Interviewer: How does a nanobody hold on to a surface that mixes nonpolar side chains, acidic groups and exposed backbone? That is the problem at this site on a ribosomal L7Ae/L30e/S12e/Gadd45 family protein from Alicyclobacillus sp. SO9.

The target sequence is: MIGLARKAGKVSVGSTASFAAVTNRSANAGLLAVDAGGNTSKKFRDKCAFYNIPLLEVFSKEELGRACGRNEATLVTVNDPGFAAKLIEYSGEN

The starting nanobody is: QVQLVESGGGLVQAEGSLRLSCLVSGDGFINYLMGWYRQAPGKQREFVARILNVDYIEYADSVRGRFTISKDNSKKTLYLQMGSLQPEDTAVYYCRLSGNRSYWGQGTQVTVSS

This is the structural model for those sequences.
């Protein structure tokens, strides 16, 4: 699902792009790696909460990276409501 | 902890209307995909409606045009406005919040008499 959204131009990968997507309201869901740490993670959680963006913390850096064509990724946003809803529904069931 | 309390169910005549509410208490109402599901006796629980935001609302075909899902972030409440009710809509209705995990309410009974 994340890889399909990426090919459609519907994701932002990495800290700068992901924070921008949240603050400009293009993000429909945030993804924060479960093995992320530090102040960046707290800041992203706070931004998603402030902008009313659902946040998933269910994938590792390696899993997010692989889905996005990288070795690892700490922050990702999904910028399409349909892809976001499907991803959240799938994650909540599993 | 998140807790969900449904209300607004009851007995109603066919073609009638009801408005269900789901009050969310605890952490983070806003960060969930929210929905309504229902379960009739002897049947599996089925999807009714879900909402992410104003740009994504989905309905089961059986309720499209008759039911409206909405939410009020300031009241931490999810709603289901049910119109043109039929006996086949009789079920226990559950609200659900989906995120890292799912939370379910205890359900509210809706009974539609002919």
């Amino acid at each position: 699902m994340i890889g399909l959204a990426r090919k459609a131009g519907k994701v932002s990968v990495g800290s700068t792009a992901s924070f921008a997507a949240v603050t400009n309201r293009s993000a429909n869901a945030g993804l924060l790696a479960v093995d992320a740490g530090g102040n960046t993670s707290k800041k992203f959680r706070d931004k998603c909460a402030f902008y009313n963006i659902p946040l998933l913390e269910v994938f590792s850096k390696e899993e997010l990276g692989r889905a996005c064509g990288r070795n690892e990724a700490t922050l990702v946003t999904v910028n399409d409501p349909g892809f976001a809803a499907k991803l959240i529904e799938y994650s909540g069931e599993n | 902890q998140v807790q969900l309390v449904e209300s607004g169910g009851g007995l109603v005549q066919a073609e009638g209307s009801l408005r269900l509410s789901c009050l969310v208490s605890g952490d983070g109402f806003i960060n969930y995909l929210m929905g309504w599901y229902r379960q009739a006796p002897g049947k599996q629980r089925e999807f009714v409606a879900r909402i992410l935001n104003v740009d994504y609302i989905e309905y089961a075909d059986s309720v499209r045009g008759r039911f409206t899902i909405s939410k009020d972030n300031s009241k931490k409440t999810l709603y289901l406005q049910m119109g043109s009710l039929q006996p086949e809509d009789t079920a226990v209705y559950y609200c659900r919040l989906s995120g890292n995990r799912s939370y379910w309410g205890q359900g509210t009974q809706v009974t539609v008499s002919s």

Designer: Every structure and outcome here is a computed prediction, with no experimental confirmation. Numbering is sequential along each chain, without an antibody scheme. The target offers a helical face from P81 to G92 and a strand, L55 to E57, flanked by loops. The binder's CDR1 meets the helix and target N52, CDR2 lies against the helix, and CDR3 reaches the strand and the helix's end.

Interviewer: With that as the working design, what does N31S in CDR1 do?

Designer: The predicted effect is neutral. Binder N31 brushes target C48, A49 and N52 through P54, while the shorter serine grazes only P54. Those light contacts seem to matter little, and N31 stays.

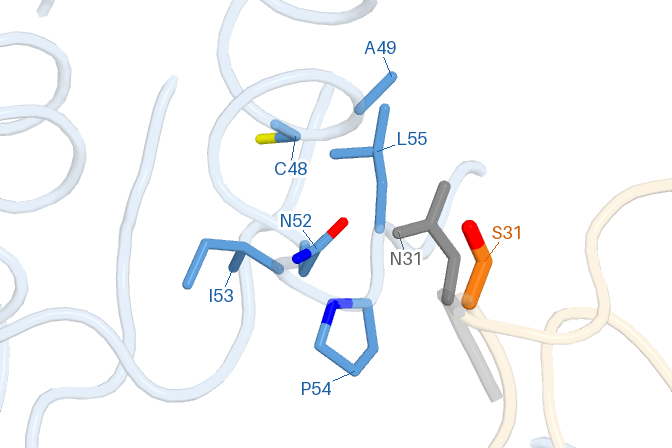
N31S beside target N52, I53 and P54, with the old side chain gray, the new one orange and the target blue. Each close-up shows one of several predicted models, with close polar atoms joined by dashes; the text counts only contacts that most of the models share.

Interviewer: What about G99D in CDR3?

Designer: It underperforms badly in silico. Binder G99 skims target L56, I88, S91 and G92, but the aspartate variant has no reliable placement. A charge is probably costly to bury beside leucine and isoleucine.

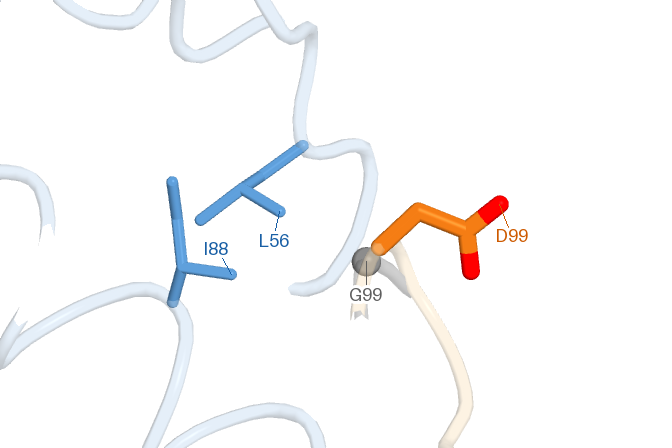
G99D with target L56 and I88.

Interviewer: And S98R, next door?

Designer: The predicted effect is strongly negative. Serine makes faint contact with target I88, and with arginine the binding arrangement becomes uncertain. A long, charged side chain may not fit so near the helix.

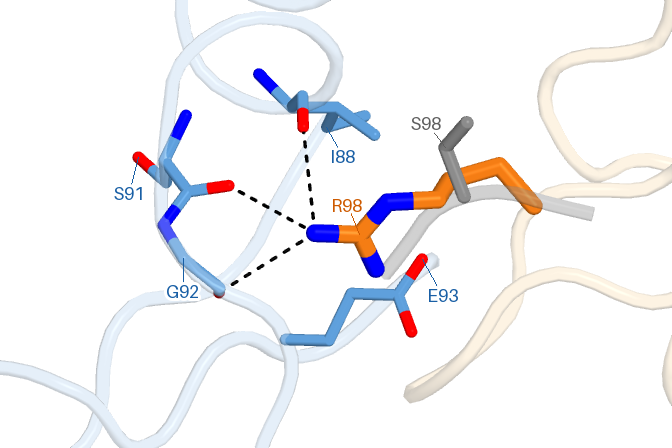
S98R near target I88, S91, G92 and E93.

Interviewer: How does G99Y fare?

Designer: This variant underperforms by a wide margin in silico. Glycine's light contacts around target L56 and I88 give way to an unresolved complex. Tyrosine offers nonpolar surface, but its rigid ring may be too bulky here.

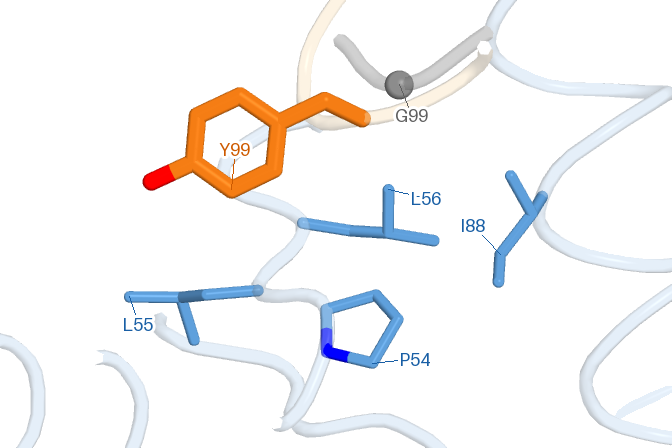
G99Y alongside target P54, L55, L56 and I88.

Interviewer: In CDR2, what happens with Y56V?

Designer: It has a large negative predicted effect. Binder Y56 lies against target P81, G82 and A85, and the valine variant cannot be placed with confidence. Those compact residues likely offer a shallow surface that a ring can cover and valine cannot.

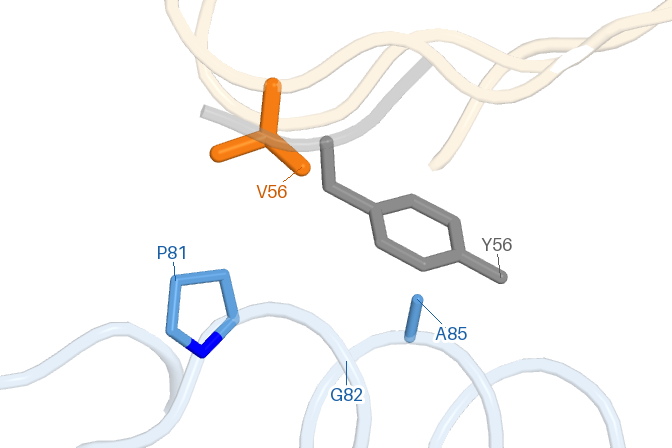
Y56V with target P81, G82 and A85.

Interviewer: What does R50A do?

Designer: It performs about level with the working design in silico. Binder R50 forms a salt bridge with target E89, whereas alanine has no lasting contact. Binder I30 also leaves target N52, but binder N31 and Y32 gain hydrogen bonds to the backbone of target N52 and L55, respectively, and Y32 meets target P54. These gains may offset the losses. R50 is kept.

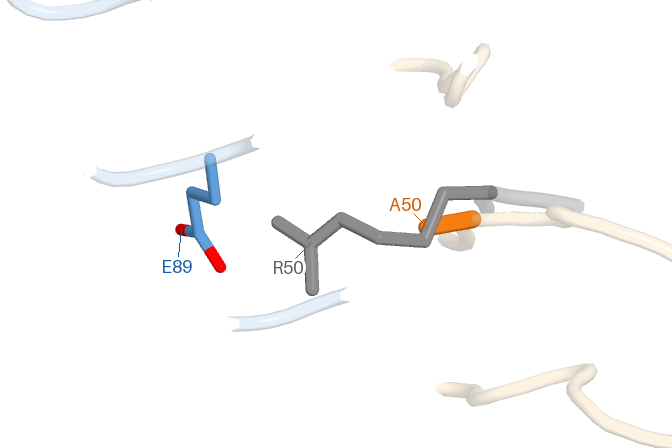
R50A and target E89.

Interviewer: And G99S?

Designer: The predicted effect is negligible, so glycine remains. Serine keeps the same glancing contacts, suggesting room for a small, uncharged group. In CDR1, N31 replaces I30 against target N52, while Y32 meets target P54 and hydrogen-bonds to the L55 backbone, without a net benefit.

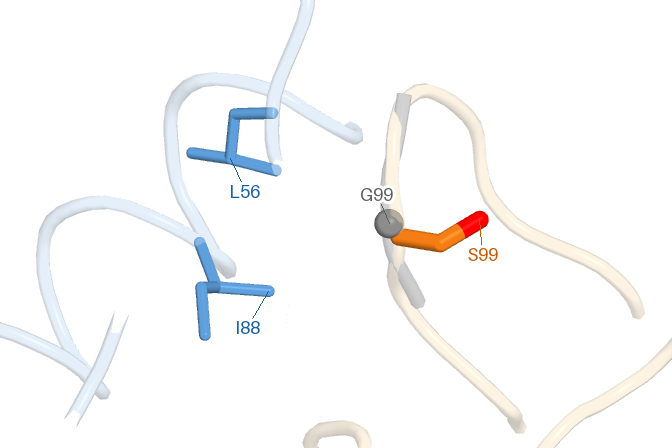
G99S beside target L56 and I88.

Interviewer: What follows from L52N in CDR2?

Designer: The variant markedly underperforms in silico. Binder L52 rests on target P81, and asparagine leaves no dependable model of the complex. The side chains are similar in size, so lost nonpolar character is a plausible cause.

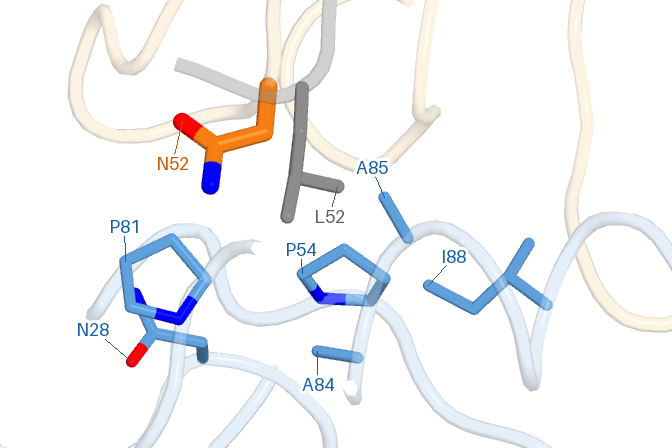
L52N near target P81, A84, A85 and I88.

Interviewer: How about R101K in CDR3?

Designer: Predicted performance is essentially unchanged. Arginine only grazes target G92, and lysine keeps the charge without any persistent contact. The position looks peripheral, and R101 stays.

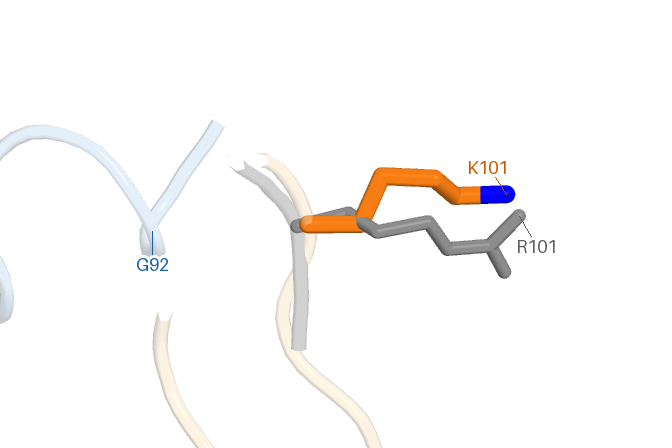
R101K with target G92.

Interviewer: What does L52Y give?

Designer: A strongly negative predicted effect. Where leucine meets target P81, tyrosine leaves the binder without a convincing position. Taken with asparagine, this suggests that the spot needs both nonpolar character and moderate size.

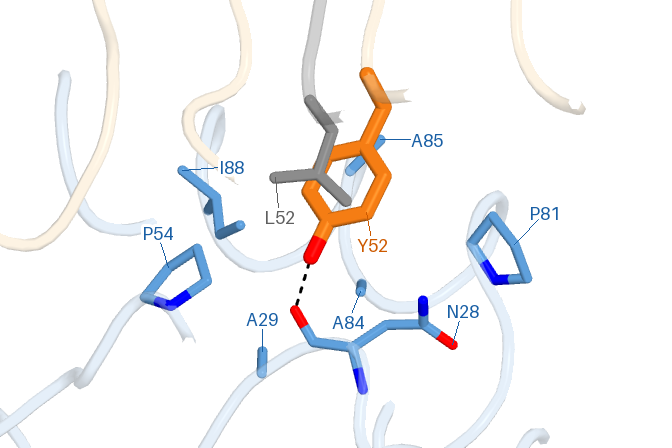
L52Y among target P54, P81, A85 and I88.

Interviewer: And Y32M in CDR1?

Designer: It roughly ties in silico and is not carried forward. Binder Y32 has no consistent contact in the working design, while methionine reaches target P54. Binder N31 also takes over from I30 against target N52. The contacts do not explain why the added packing brings no gain.

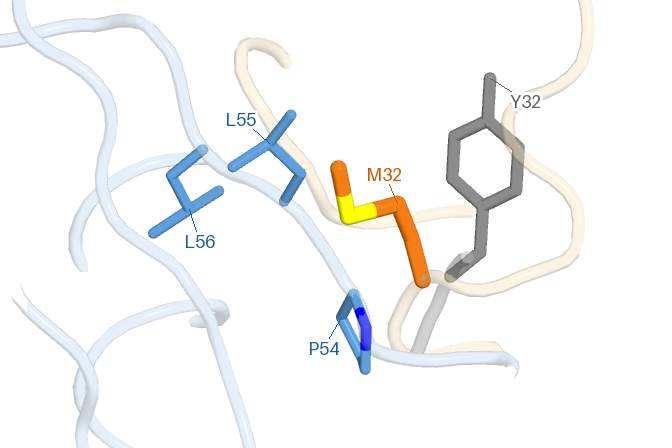
Y32M beside target P54, L55 and L56.

Interviewer: What happens with R50E?

Designer: The predicted effect is large and negative. Arginine pairs with target E89, but the glutamate variant has no trustworthy bound arrangement. Since alanine is tolerated, repulsion between the two acids is a likelier explanation than the missing salt bridge alone.

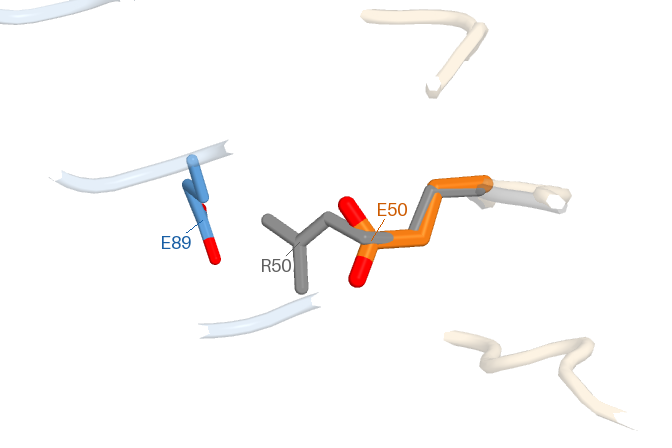
R50E near target E89, with the variant laid onto the earlier design's pose.

Interviewer: How does S98T fare?

Designer: It outperforms the working design in silico and takes its place. Serine only brushes target I88, whereas threonine sits against I88 and G92. Its extra methyl group probably fills a small gap beside the helix, without arginine's length or charge.

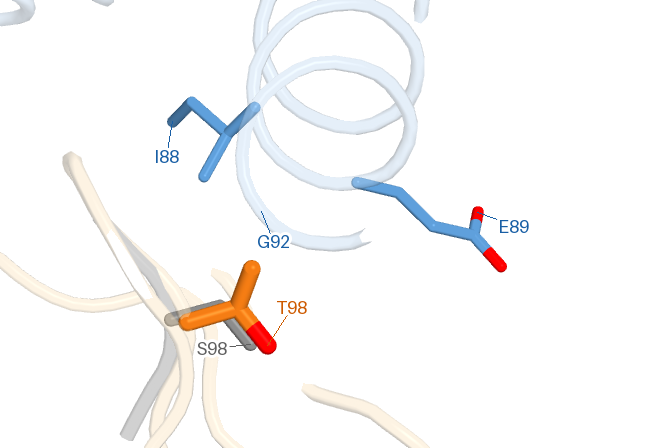
S98T with target I88, E89 and G92.

Interviewer: With T98 in place, what does G99L do?

Designer: The predicted effect is strongly positive, and the mutation joins the working design. In place of glycine's faint contacts, leucine nestles against target P54, L56 and I88, linking the strand and helix surfaces. Binder N100 gains hydrogen bonds to the target's L55 backbone and S91, and binder L52 shifts from target P81 to I88.

Leucine seems to fill a nonpolar hollow for which serine is too small, aspartate too polar and tyrosine too bulky. Those variants carry S98, however, so any dependence of leucine's gain on T98 is unknown.

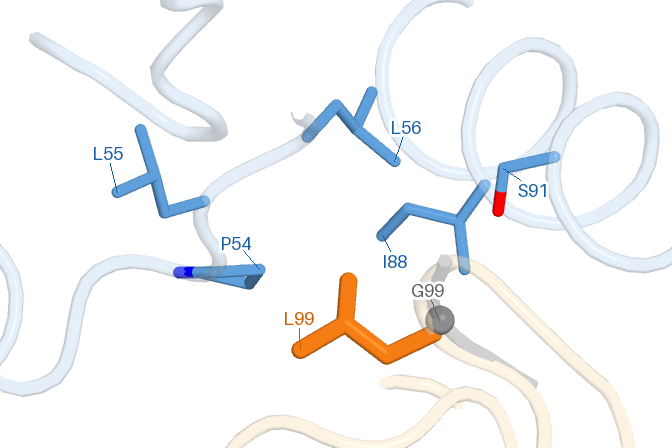
G99L among target P54, L55, L56, I88 and S91.

Interviewer: What about L33R in CDR1?

Designer: In silico, it underperforms severely. Binder L33 lies against target I88 and E89, and the arginine variant finds no reliable fit. Although E89 offers an opposite charge, losing leucine's nonpolar contact with I88 may outweigh any attraction.

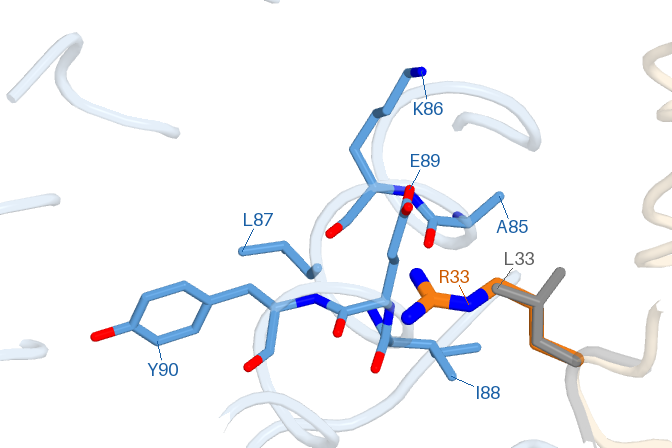
L33R near target A85, I88 and E89, with the variant laid onto the earlier design's pose.

Interviewer: And N100T in CDR3?

Designer: Its predicted effect is sharply negative. Binder N100 hydrogen-bonds to the backbone of target L55 and E57, rests against L56 and V58, and bonds to target S91 through its own backbone. Threonine retains only the V58 contact, and binder L52 loses target I88. Asparagine's amide can both donate and accept hydrogen bonds along a strand, with a reach that threonine probably lacks.

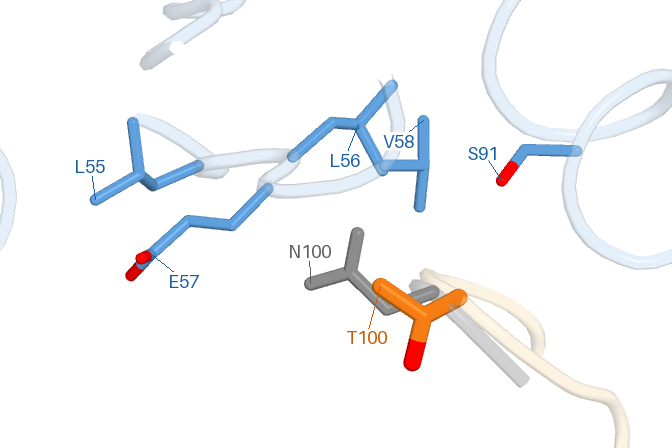
N100T alongside target L55 through V58 and S91.

Interviewer: What does L99M do?

Designer: It greatly underperforms the working design in silico. Leucine's packing against target P54, L56 and I88 dwindles to light contact with L56, I88 and S91. Both side chains are nonpolar, so leucine's branched shape likely fits better than the flexible methionine.

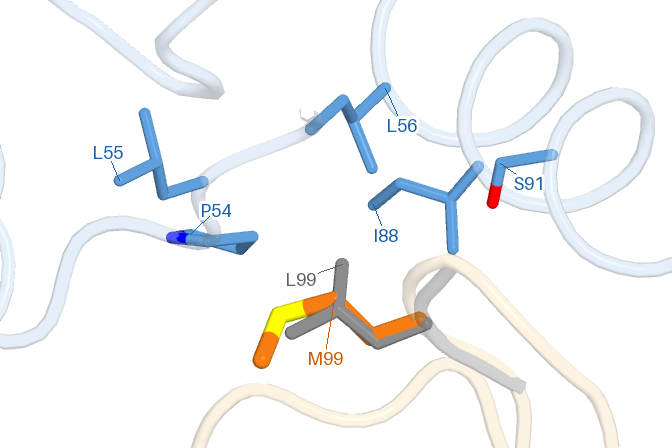
L99M with target P54, L56, I88 and S91.

Interviewer: How about N100H?

Designer: The predicted effect is negative, though less so than with threonine. Histidine keeps the contact with target L56 and the hydrogen bonds to E57 and S91, but loses the L55 bond and the V58 contact. Its ring appears to be only a partial substitute for the amide.

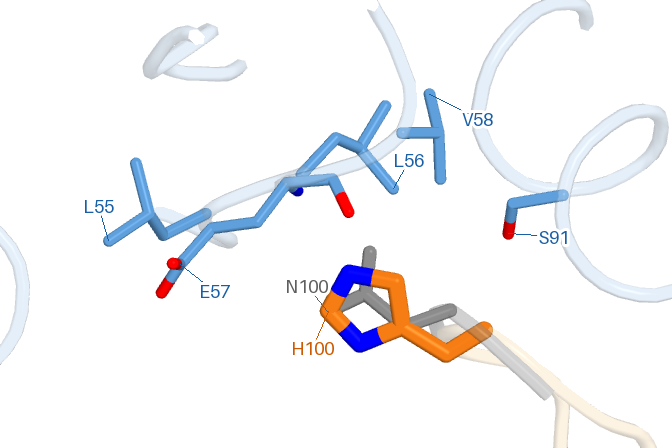
N100H beside target L55 through V58 and S91.

Interviewer: And D55P in CDR2?

Designer: It makes little difference in silico, so D55 stays. Aspartate rests against target P81, while proline holds no regular contact. Binder V54 meets P81 instead, which may compensate.

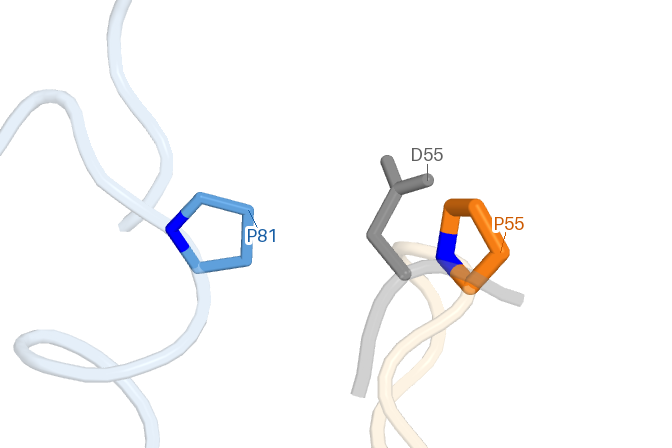
D55P with target P81.

Interviewer: Which design is best overall?

Designer: The one carrying S98T and G99L, which far outperforms the start in silico and has a confidently predicted interface.

Its sequence is: QVQLVESGGGLVQAEGSLRLSCLVSGDGFINYLMGWYRQAPGKQREFVARILNVDYIEYADSVRGRFTISKDNSKKTLYLQMGSLQPEDTAVYYCRLTLNRSYWGQGTQVTVSS

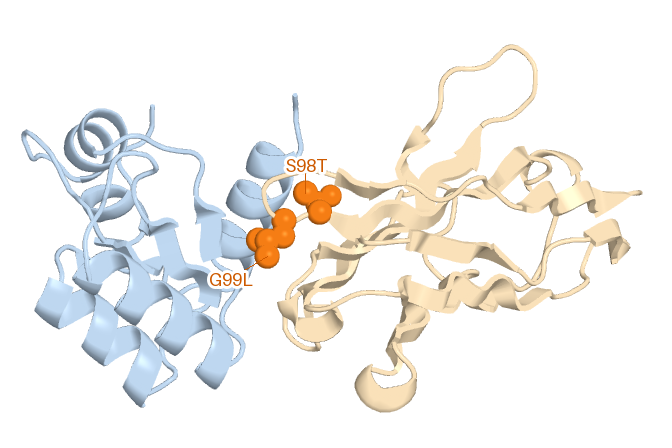
The final complex, with the target pale blue, the binder pale orange and the side chains from S98T and G99L as orange spheres.

Interviewer: What does this target want from a binder?

Designer: The predictions favor closely fitted nonpolar side chains around target P54, L56 and I88, together with hydrogen bonds to the strand backbone. In the binder's CDR3, that means a compact threonine at 98, a branched leucine at 99 and an asparagine amide at 100. Along the helix, they favor binder leucines at 33 and 52, and the ring of Y56 over target P81, G82 and A85.

Binder R50 complements target E89, though alanine is tolerated there, and binder positions 31, 32, 55 and 101 each accept the one substitution tried. The predictions argue against an acid at binder 50 or 99, arginine at 33 or 98, tyrosine at 52 or 99, asparagine at 52 and valine at 56. At 99 and 100, even replacements of similar polarity lose ground, so shape appears to matter as much as chemical class.